The target is a putative Se/S carrier protein-like domain-containing protein from Clostridiaceae, modelled with this sequence: MKGYYIITFINTYEAMKAEKEIINNNINAIVMPTPTYITKSCGISLKIEVDDYEKLSKLIDEKSFSFKNIYLKEEEGFSVIV

The starting binder is an antibody Fv: VH: QVQLQQSGPRLVRPSQTLSLTCAISGDSITRRFSYWSWIRQSPSRGLEWLGRTLYANQWYNDYAVSVKSRITVNPDTSRNQFTLQLNSVTPEDTALYYCARVGLINEEPVIDYWGQGTLVTVSS VL: QSALTQPASVSGSPGQSITISCTGTSSDVGKLYSVSWYQQHPDKAPKVLLYDVSRRPSGVSSRFSGSKSGNTASLTISGLQAEDQADYHCSSLGGEEAGVFGGGTKLTVL

Folding the sequences together gives this model.
């Protein structure tokens, strides 16, 4: 199974801004509920396919959007990337 | 032109549920990059955000910690409106209630449309 | 209590310039991320004056300007007019809570 990235945020406004920025850079971002094992309350996260990592990593390096953490979810677990 | 029209009772007895409705014209409640919010205002507390709803593949709600145990915001896609329910009210919930839209202007979130306001008094 | 601090009131005479401050903290709550200012006349809903610290939406007079230094944002009204008498609210993207408001400032035009 291919993995995917989960981007978490401090608040929903930062999520909204990030979603728009990421989509404007031709990355397919899917809004999802923040997994309970990552955070403890309702929240909004973005799911990004691993195929878009090069584009995503460029935006991260350029600090083009604000986020709390980025995780890589794989078949056997997940890990913090940023 | 986006307009938000509020309706609901202006007097509520303590321990009852405060219910208000916000009807949206000139926009869709499922519009991407828009949040539909309830905000209240009182002399002692100023403006307070209470809760909001947004649509992105499904409905998401987010509530202020101070009211989280008592509040529900319900979207209604078919009527293009959203409601506020605040349970177990006390006189401290007496306030001017606004519905509002948060949209993006140049990628910044802004409260760009407000309803007309509904003064709700909680009194015996 | 508000996580953003504004003076409760300010006053000025027609033609003067006045400044209203909005101060946040460096804590996780009340940080100044993206500052907006709202004007509210009596018995009216608030109306956005400035966003992103200093940007004016279409239709807002250039007499309204904004700035930020450190954790303090400022709204400046130049050429004060009687119609500027209103309440002014700052708002910011706060820490873990979605958006916060200042306590509001009543401007009196003498």

The site combines a target helix, which presents Thr12, Tyr13, Met16, Lys17, Glu19 and Lys20, with the preceding loop residue Asn11 and a nonpolar strand surface made of Val31, Met32, Pro33 and Ile44. Binder residues are labelled VH or VL, and numbering runs sequentially along each chain instead of following an antibody scheme.

All structures and effects come from computational prediction of the interface, not from measurement. Each round mutates the reference, meaning the best design so far, and is compared with it.

## Round 1: VH 35

With valine in place of VH Tyr35, in CDR-H1, predicted affinity increases greatly. The tyrosine lies against target Thr12 and Met16 and hydrogen-bonds to the Thr12 backbone. Valine gives up that bond and nestles against target Tyr13 and Met16. A compact nonpolar side chain probably fits beside the helix well enough to outweigh the lost bond. This variant becomes the reference.

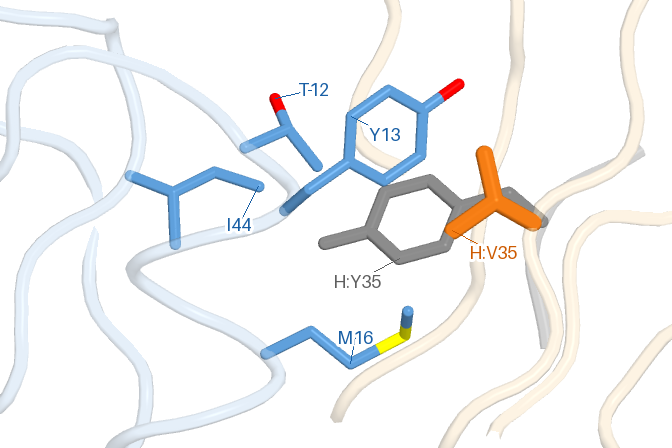
Valine (orange) in place of VH Tyr35 (gray) is shown with target Thr12, Tyr13, Met16 and Ile44 (blue). Only one of the repeated predictions is pictured each time, with dashes for its possible hydrogen bonds; some don't hold up in repeat predictions, and the text doesn't count them.

## Round 2: VH 60 and VL 98

Leucine in place of VH Tyr60 (CDR-H2), together with tryptophan in place of VL Ala98 (CDR-L3), is predicted to destabilize the complex severely. Leucine still reaches target Val31, Pro33 and Ile44 but loses Met32. Tryptophan meets target Asn11 and Tyr13, as alanine does.

Two gains elsewhere fail to compensate: a hydrogen bond from VH Asn57 to the target Val31 backbone, and a salt bridge from VH Glu107 to target Lys20. Either mutation could be responsible, and neither is kept.

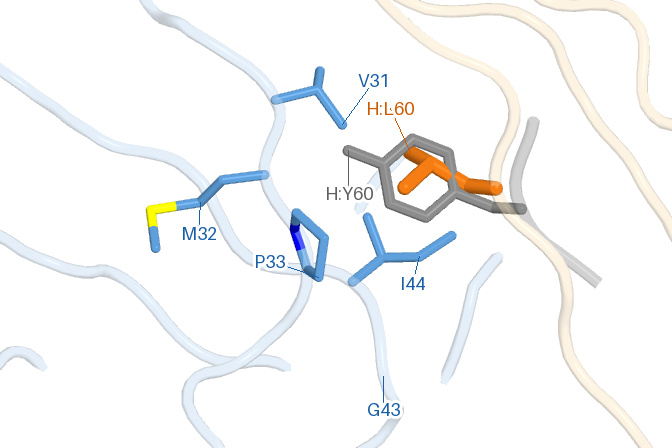
Leucine in place of VH Tyr60 is shown with target Val31, Met32, Pro33 and Ile44.

## Round 3: VH 34 and VH 107

This round puts methionine in place of VH Ser34 (CDR-H1) and aspartate in place of VH Glu107 (CDR-H3), and predicted affinity increases. Serine and methionine both only graze target Met16. The glutamate has marginal contacts in the reference, whereas the shorter aspartate forms a salt bridge with target Lys20, despite approaching the like-charged Glu21. That bridge is a plausible cause, but the two effects cannot be separated. Both mutations enter the reference.

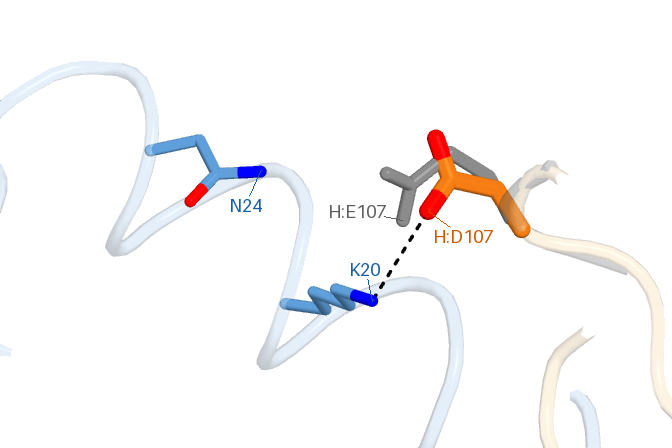
Aspartate in place of VH Glu107 is shown with target Lys20 and Asn24.

## Round 4: VH 60 and VH 102

With leucine in place of VH Tyr60 and alanine in place of VH Val102 (CDR-H3), predicted affinity decreases sharply. Leucine again loses target Met32. Alanine stays against target Tyr13, although it offers that ring less nonpolar surface than valine. Poorer packing at either position could contribute, and the reference stands.

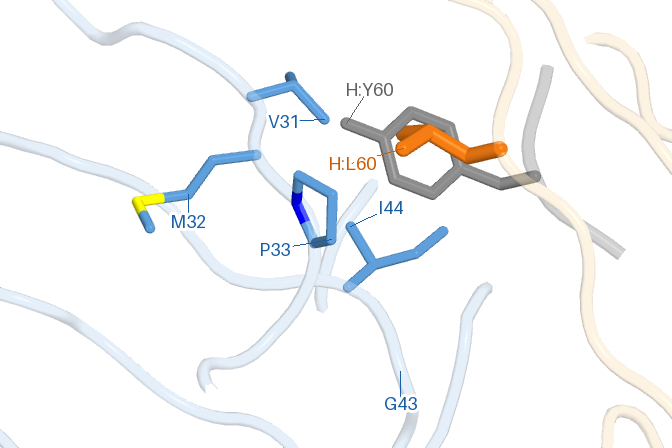
Leucine in place of VH Tyr60 appears beside target Val31, Met32, Pro33 and Ile44.

## Round 5: VH 35

Putting tyrosine back in place of VH Val35 is predicted to destabilize the complex greatly. Tyrosine keeps the contacts with target Tyr13 and Met16 and regains its hydrogen bond to the Thr12 backbone. VH Arg52 also bonds to target Thr12, while VL Ala98 loses target Asn11. Extra hydrogen bonds need not mean a better fit, and the bulky ring may disturb how the binder sits on the helix. Valine stays.

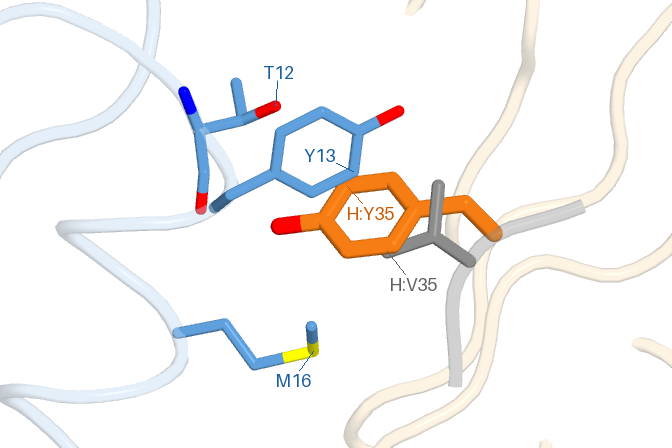
Tyrosine in place of VH Val35 is shown with target Thr12, Tyr13 and Met16.

## Round 6: VH 32 and VH 104

Asparagine in place of VH Arg32 (CDR-H1) is paired with isoleucine in place of VH Leu104 (CDR-H3). Predicted affinity decreases steeply. In the reference, the arginine forms a salt bridge with target Glu19, and the leucine rests on target Met16 and Lys20.

The variant cannot be placed reliably on the target, so its contacts are unknown. The lost charge, the altered branching or both may matter. The pair is dropped.

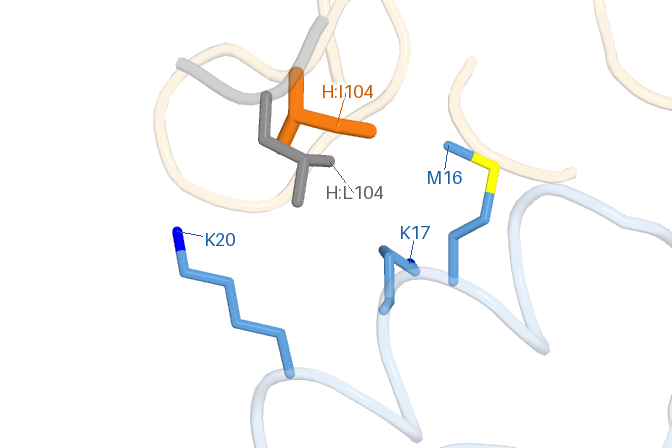
Isoleucine in place of VH Leu104 is shown with target Met16, Lys17 and Lys20.

## Round 7: VH 33 and VL 94

Aspartate in place of VH Phe33 (CDR-H1) and glutamine in place of VL Gly94 (CDR-L3) are together predicted to destabilize the complex strongly. The phenylalanine covers target Met16, Glu19 and Lys20, and the glycine backbone hydrogen-bonds to target Asn11.

The new arrangement is again too uncertain to read. Trading a ring for a carboxylate near target Glu19 looks unfavorable, but this round cannot assign the cause. The reference is unchanged.

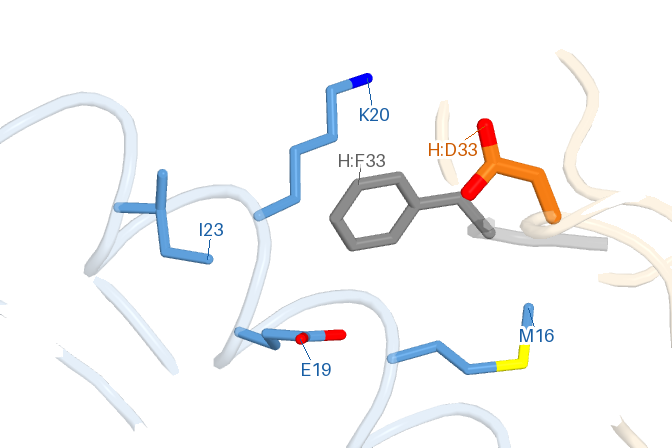
Aspartate in place of VH Phe33 is shown with target Met16, Glu19, Lys20 and Ile23.

## Round 8: VH 102 and VL 98

With isoleucine in place of VH Val102 and phenylalanine in place of VL Ala98, predicted affinity decreases. Isoleucine preserves the contact with target Tyr13. The alanine sits against target Asn11 and Tyr13, but phenylalanine finds no consistent partner. Room around Tyr13 may be limited for one or both larger side chains, and neither is carried forward.

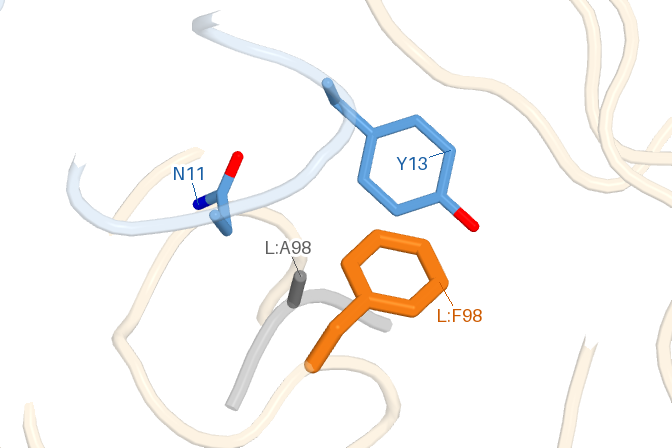
Phenylalanine in place of VL Ala98 is shown with target Asn11 and Tyr13.

## Round 9: VH 54

Serine in place of VH Leu54, in CDR-H2, leaves predicted affinity about the same. Leucine lies against target Thr12 and Ile44, which serine only brushes. Meanwhile, the VL Leu93 backbone gains a hydrogen bond to target Asn11. The lost packing may be minor, or the new bond may offset it. The reference keeps leucine.

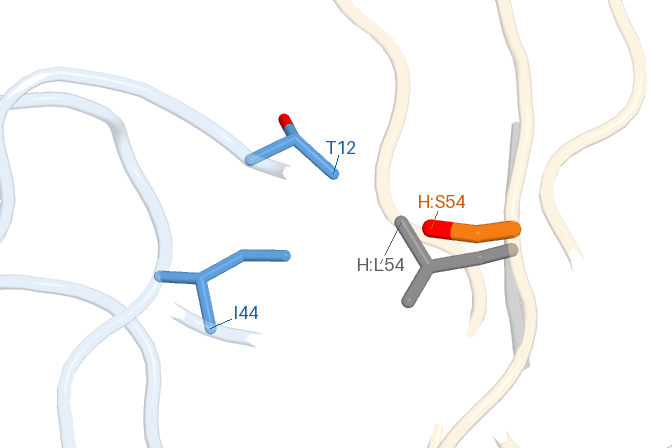
Serine in place of VH Leu54 is shown with target Thr12 and Ile44.

## Round 10: VH 60

On its own, leucine in place of VH Tyr60 brings a large decrease in predicted affinity. Contact with target Met32 disappears once more. VH Leu54 also loses target Ile44, and VL Gly94 loses its bond to target Asn11, although VH Arg52 gains one to target Thr12.

A flat aromatic ring seems to span the strand surface better than leucine. This mutation could suffice to explain rounds 2 and 4, leaving the effects of its partners there unresolved. It is not kept.

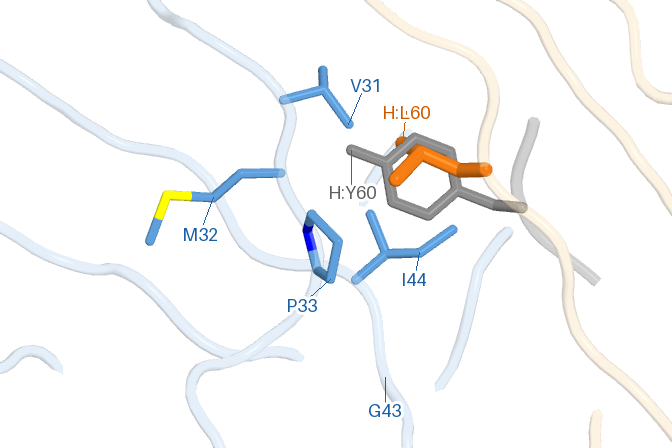
Leucine in place of VH Tyr60 is drawn with target Val31, Met32, Pro33 and Ile44.

## Round 11: VH 102

Leucine in place of VH Val102 is predicted to destabilize the complex severely. Both side chains touch target Tyr13, but other contacts change: VH Arg52 leaves that ring and hydrogen-bonds to target Thr12, and VL Ala98 loses target Asn11. The longer leucine may upset a snug arrangement around Tyr13, so even a conservative exchange can be costly. The reference retains valine.

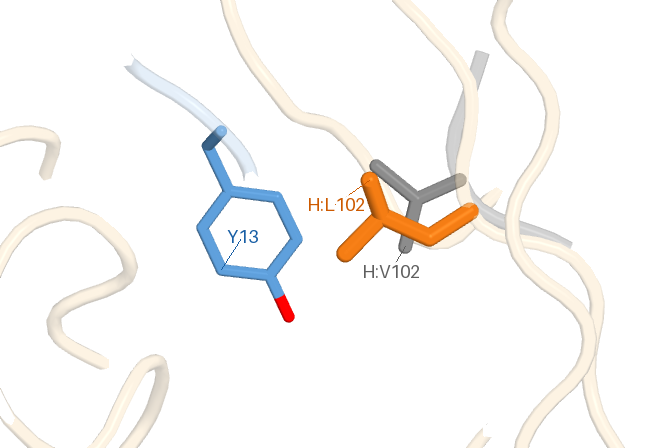
Leucine in place of VH Val102 is shown with target Tyr13.

## Round 12: VL 94

With threonine in place of VL Gly94, predicted affinity is essentially unchanged. The backbone hydrogen bond to target Asn11 goes, and threonine only skims target Asn11 and Glu14. This particular bond appears dispensable. Glycine remains in the reference.

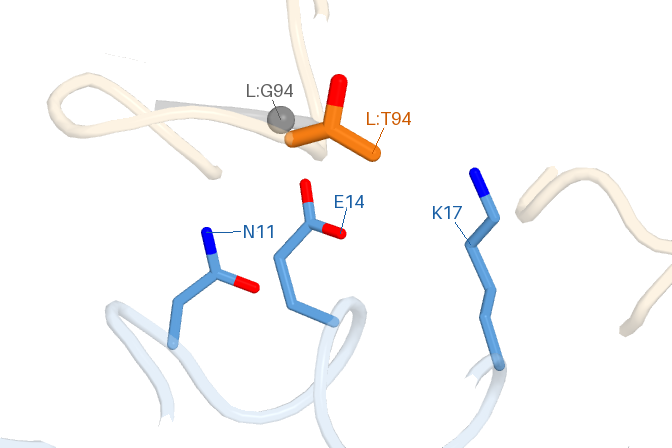
Threonine in place of VL Gly94 is shown with target Asn11, Glu14 and Lys17.

## Round 13: VH 33

Glycine in place of VH Phe33 decreases predicted affinity greatly. The ring's contacts with target Met16, Glu19 and Lys20 shrink to a faint touch on Met16. Glutamate and lysine have nonpolar stems beneath their charged tips, so with methionine they can offer a ring a hydrophobic surface. Glycine probably leaves that surface uncovered and may also loosen the loop. The reference stands.

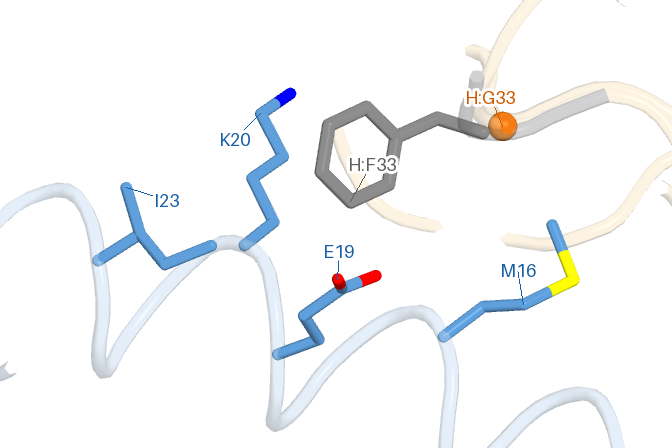
Glycine in place of VH Phe33 is shown with target Met16, Glu19, Lys20 and Ile23.

## Round 14: VH 33

Glutamate in place of VH Phe33 is predicted to destabilize the complex strongly. It makes only glancing contact with target Met16 and Lys20. VH Glu108 loses its salt bridge to target Lys17, and a new one between VL Glu96 and target Lys68 does not rescue the design. As with glycine, the missing ring is the likely problem, perhaps compounded by negative charge near target Glu19. Phenylalanine stays.

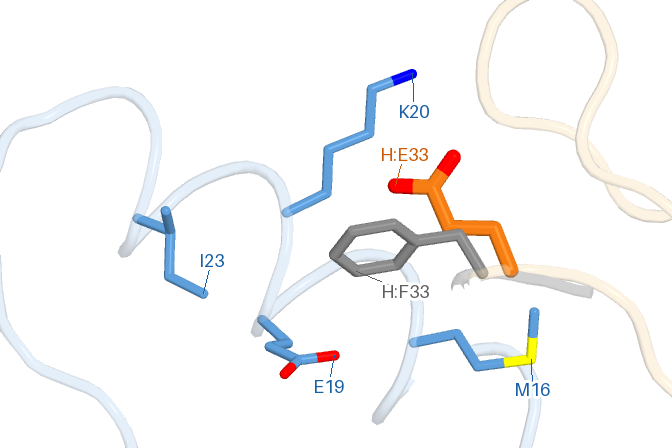
Glutamate in place of VH Phe33 is shown with target Met16, Glu19, Lys20 and Ile23.

## Round 15: VH 108

With arginine in place of VH Glu108, in CDR-H3, predicted affinity decreases. The salt bridge to target Lys17 is lost, and arginine scarcely reaches target Tyr13. The binder shifts: VH Phe33 loses target Lys20 and VH Val35 loses target Tyr13 and Met16, while VL Tyr33 gains a hydrogen bond to target Glu14. Reversing the charge opposite a lysine plausibly drives this movement. The mutation is set aside.

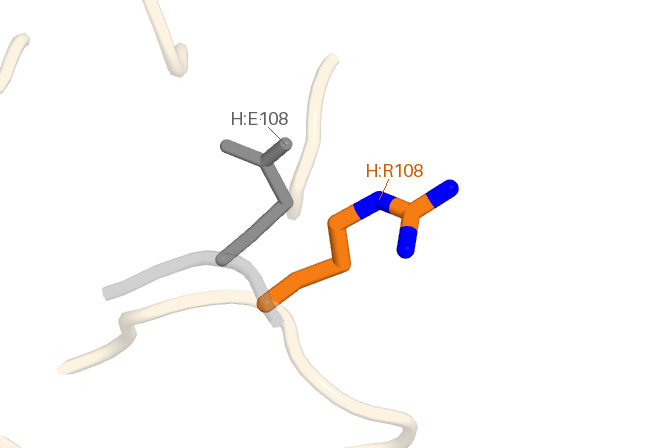
Arginine in place of VH Glu108 is shown with the old binder overlaid on the new pose and no target residue near enough to draw.

## Round 16: VL 93

Glycine in place of VL Leu93, in CDR-L3, causes a steep decrease in predicted affinity. Leucine presses against target Tyr13, whereas glycine hardly meets it or Asn11. VH Arg52 also leaves target Tyr13, and VL Gly95 loses its backbone bond to target Asn11.

New contacts, including hydrogen bonds from VH Arg52 and VL Glu96 to target Thr12, do not make up the difference, which suggests that enclosing the ring matters more. Leucine is retained.

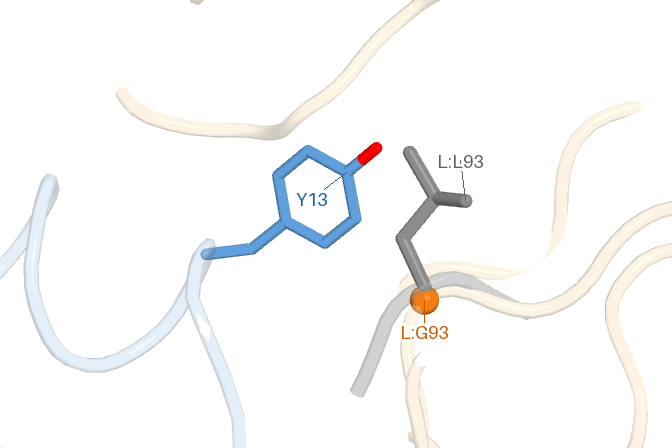
Glycine in place of VL Leu93 is shown with target Tyr13.

## Round 17: VH 60

Phenylalanine in place of VH Tyr60 is predicted to stabilize the complex. Both rings cover target Val31, Met32, Pro33 and Ile44, so the contacts alone do not explain the gain. Phenylalanine keeps the aromatic shape that leucine lacks, and it may benefit from shedding a polar hydroxyl beside a nonpolar surface. This variant becomes the reference.

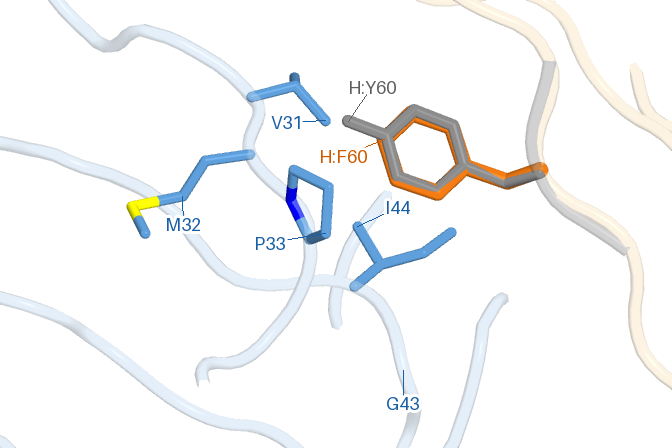
Phenylalanine in place of VH Tyr60 is shown with target Val31, Met32, Pro33 and Ile44.

## The resulting design

The best design overall carries VH Met34, Val35, Phe60 and Asp107, and its predicted affinity is far above that of the start: VH: QVQLQQSGPRLVRPSQTLSLTCAISGDSITRRFMVWSWIRQSPSRGLEWLGRTLYANQWFNDYAVSVKSRITVNPDTSRNQFTLQLNSVTPEDTALYYCARVGLINDEPVIDYWGQGTLVTVSS VL: QSALTQPASVSGSPGQSITISCTGTSSDVGKLYSVSWYQQHPDKAPKVLLYDVSRRPSGVSSRFSGSKSGNTASLTISGLQAEDQADYHCSSLGGEEAGVFGGGTKLTVL

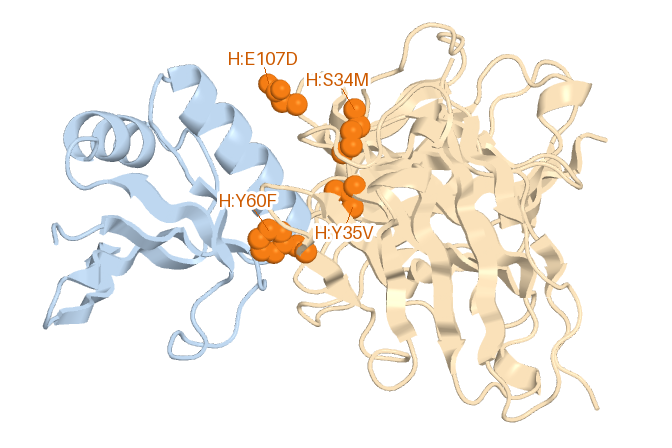
The whole complex is shown with the target in pale blue, the binder in pale orange and the side chains that differ from the start as orange spheres.

The predictions favor well-fitted nonpolar contacts in three places. The target's strand surface suits an aromatic ring at VH 60, with phenylalanine ahead of tyrosine and leucine far behind. Around target Met16, the preference is for phenylalanine at VH 33 and a compact valine at VH 35. Target Tyr13 is best enclosed by valine at VH 102 and leucine at VL 93, with a small alanine at VL 98 as the cautious choice.

The favored design also complements the helix's charges, pairing VH Arg32, Asp107 and Glu108 with target Glu19, Lys20 and Lys17 respectively, although only VH 108 is tested alone. VH 54 and VL 94 tolerate the small polar residues tried there.

The predictions argue against stripping the side chain from VH 33 or VL 93, putting an acid at VH 33, adding bulk at VH 35 or VH 102, and reversing the charge at VH 108. On this target, they generally favor keeping close nonpolar packing over exchanging it for extra hydrogen bonds.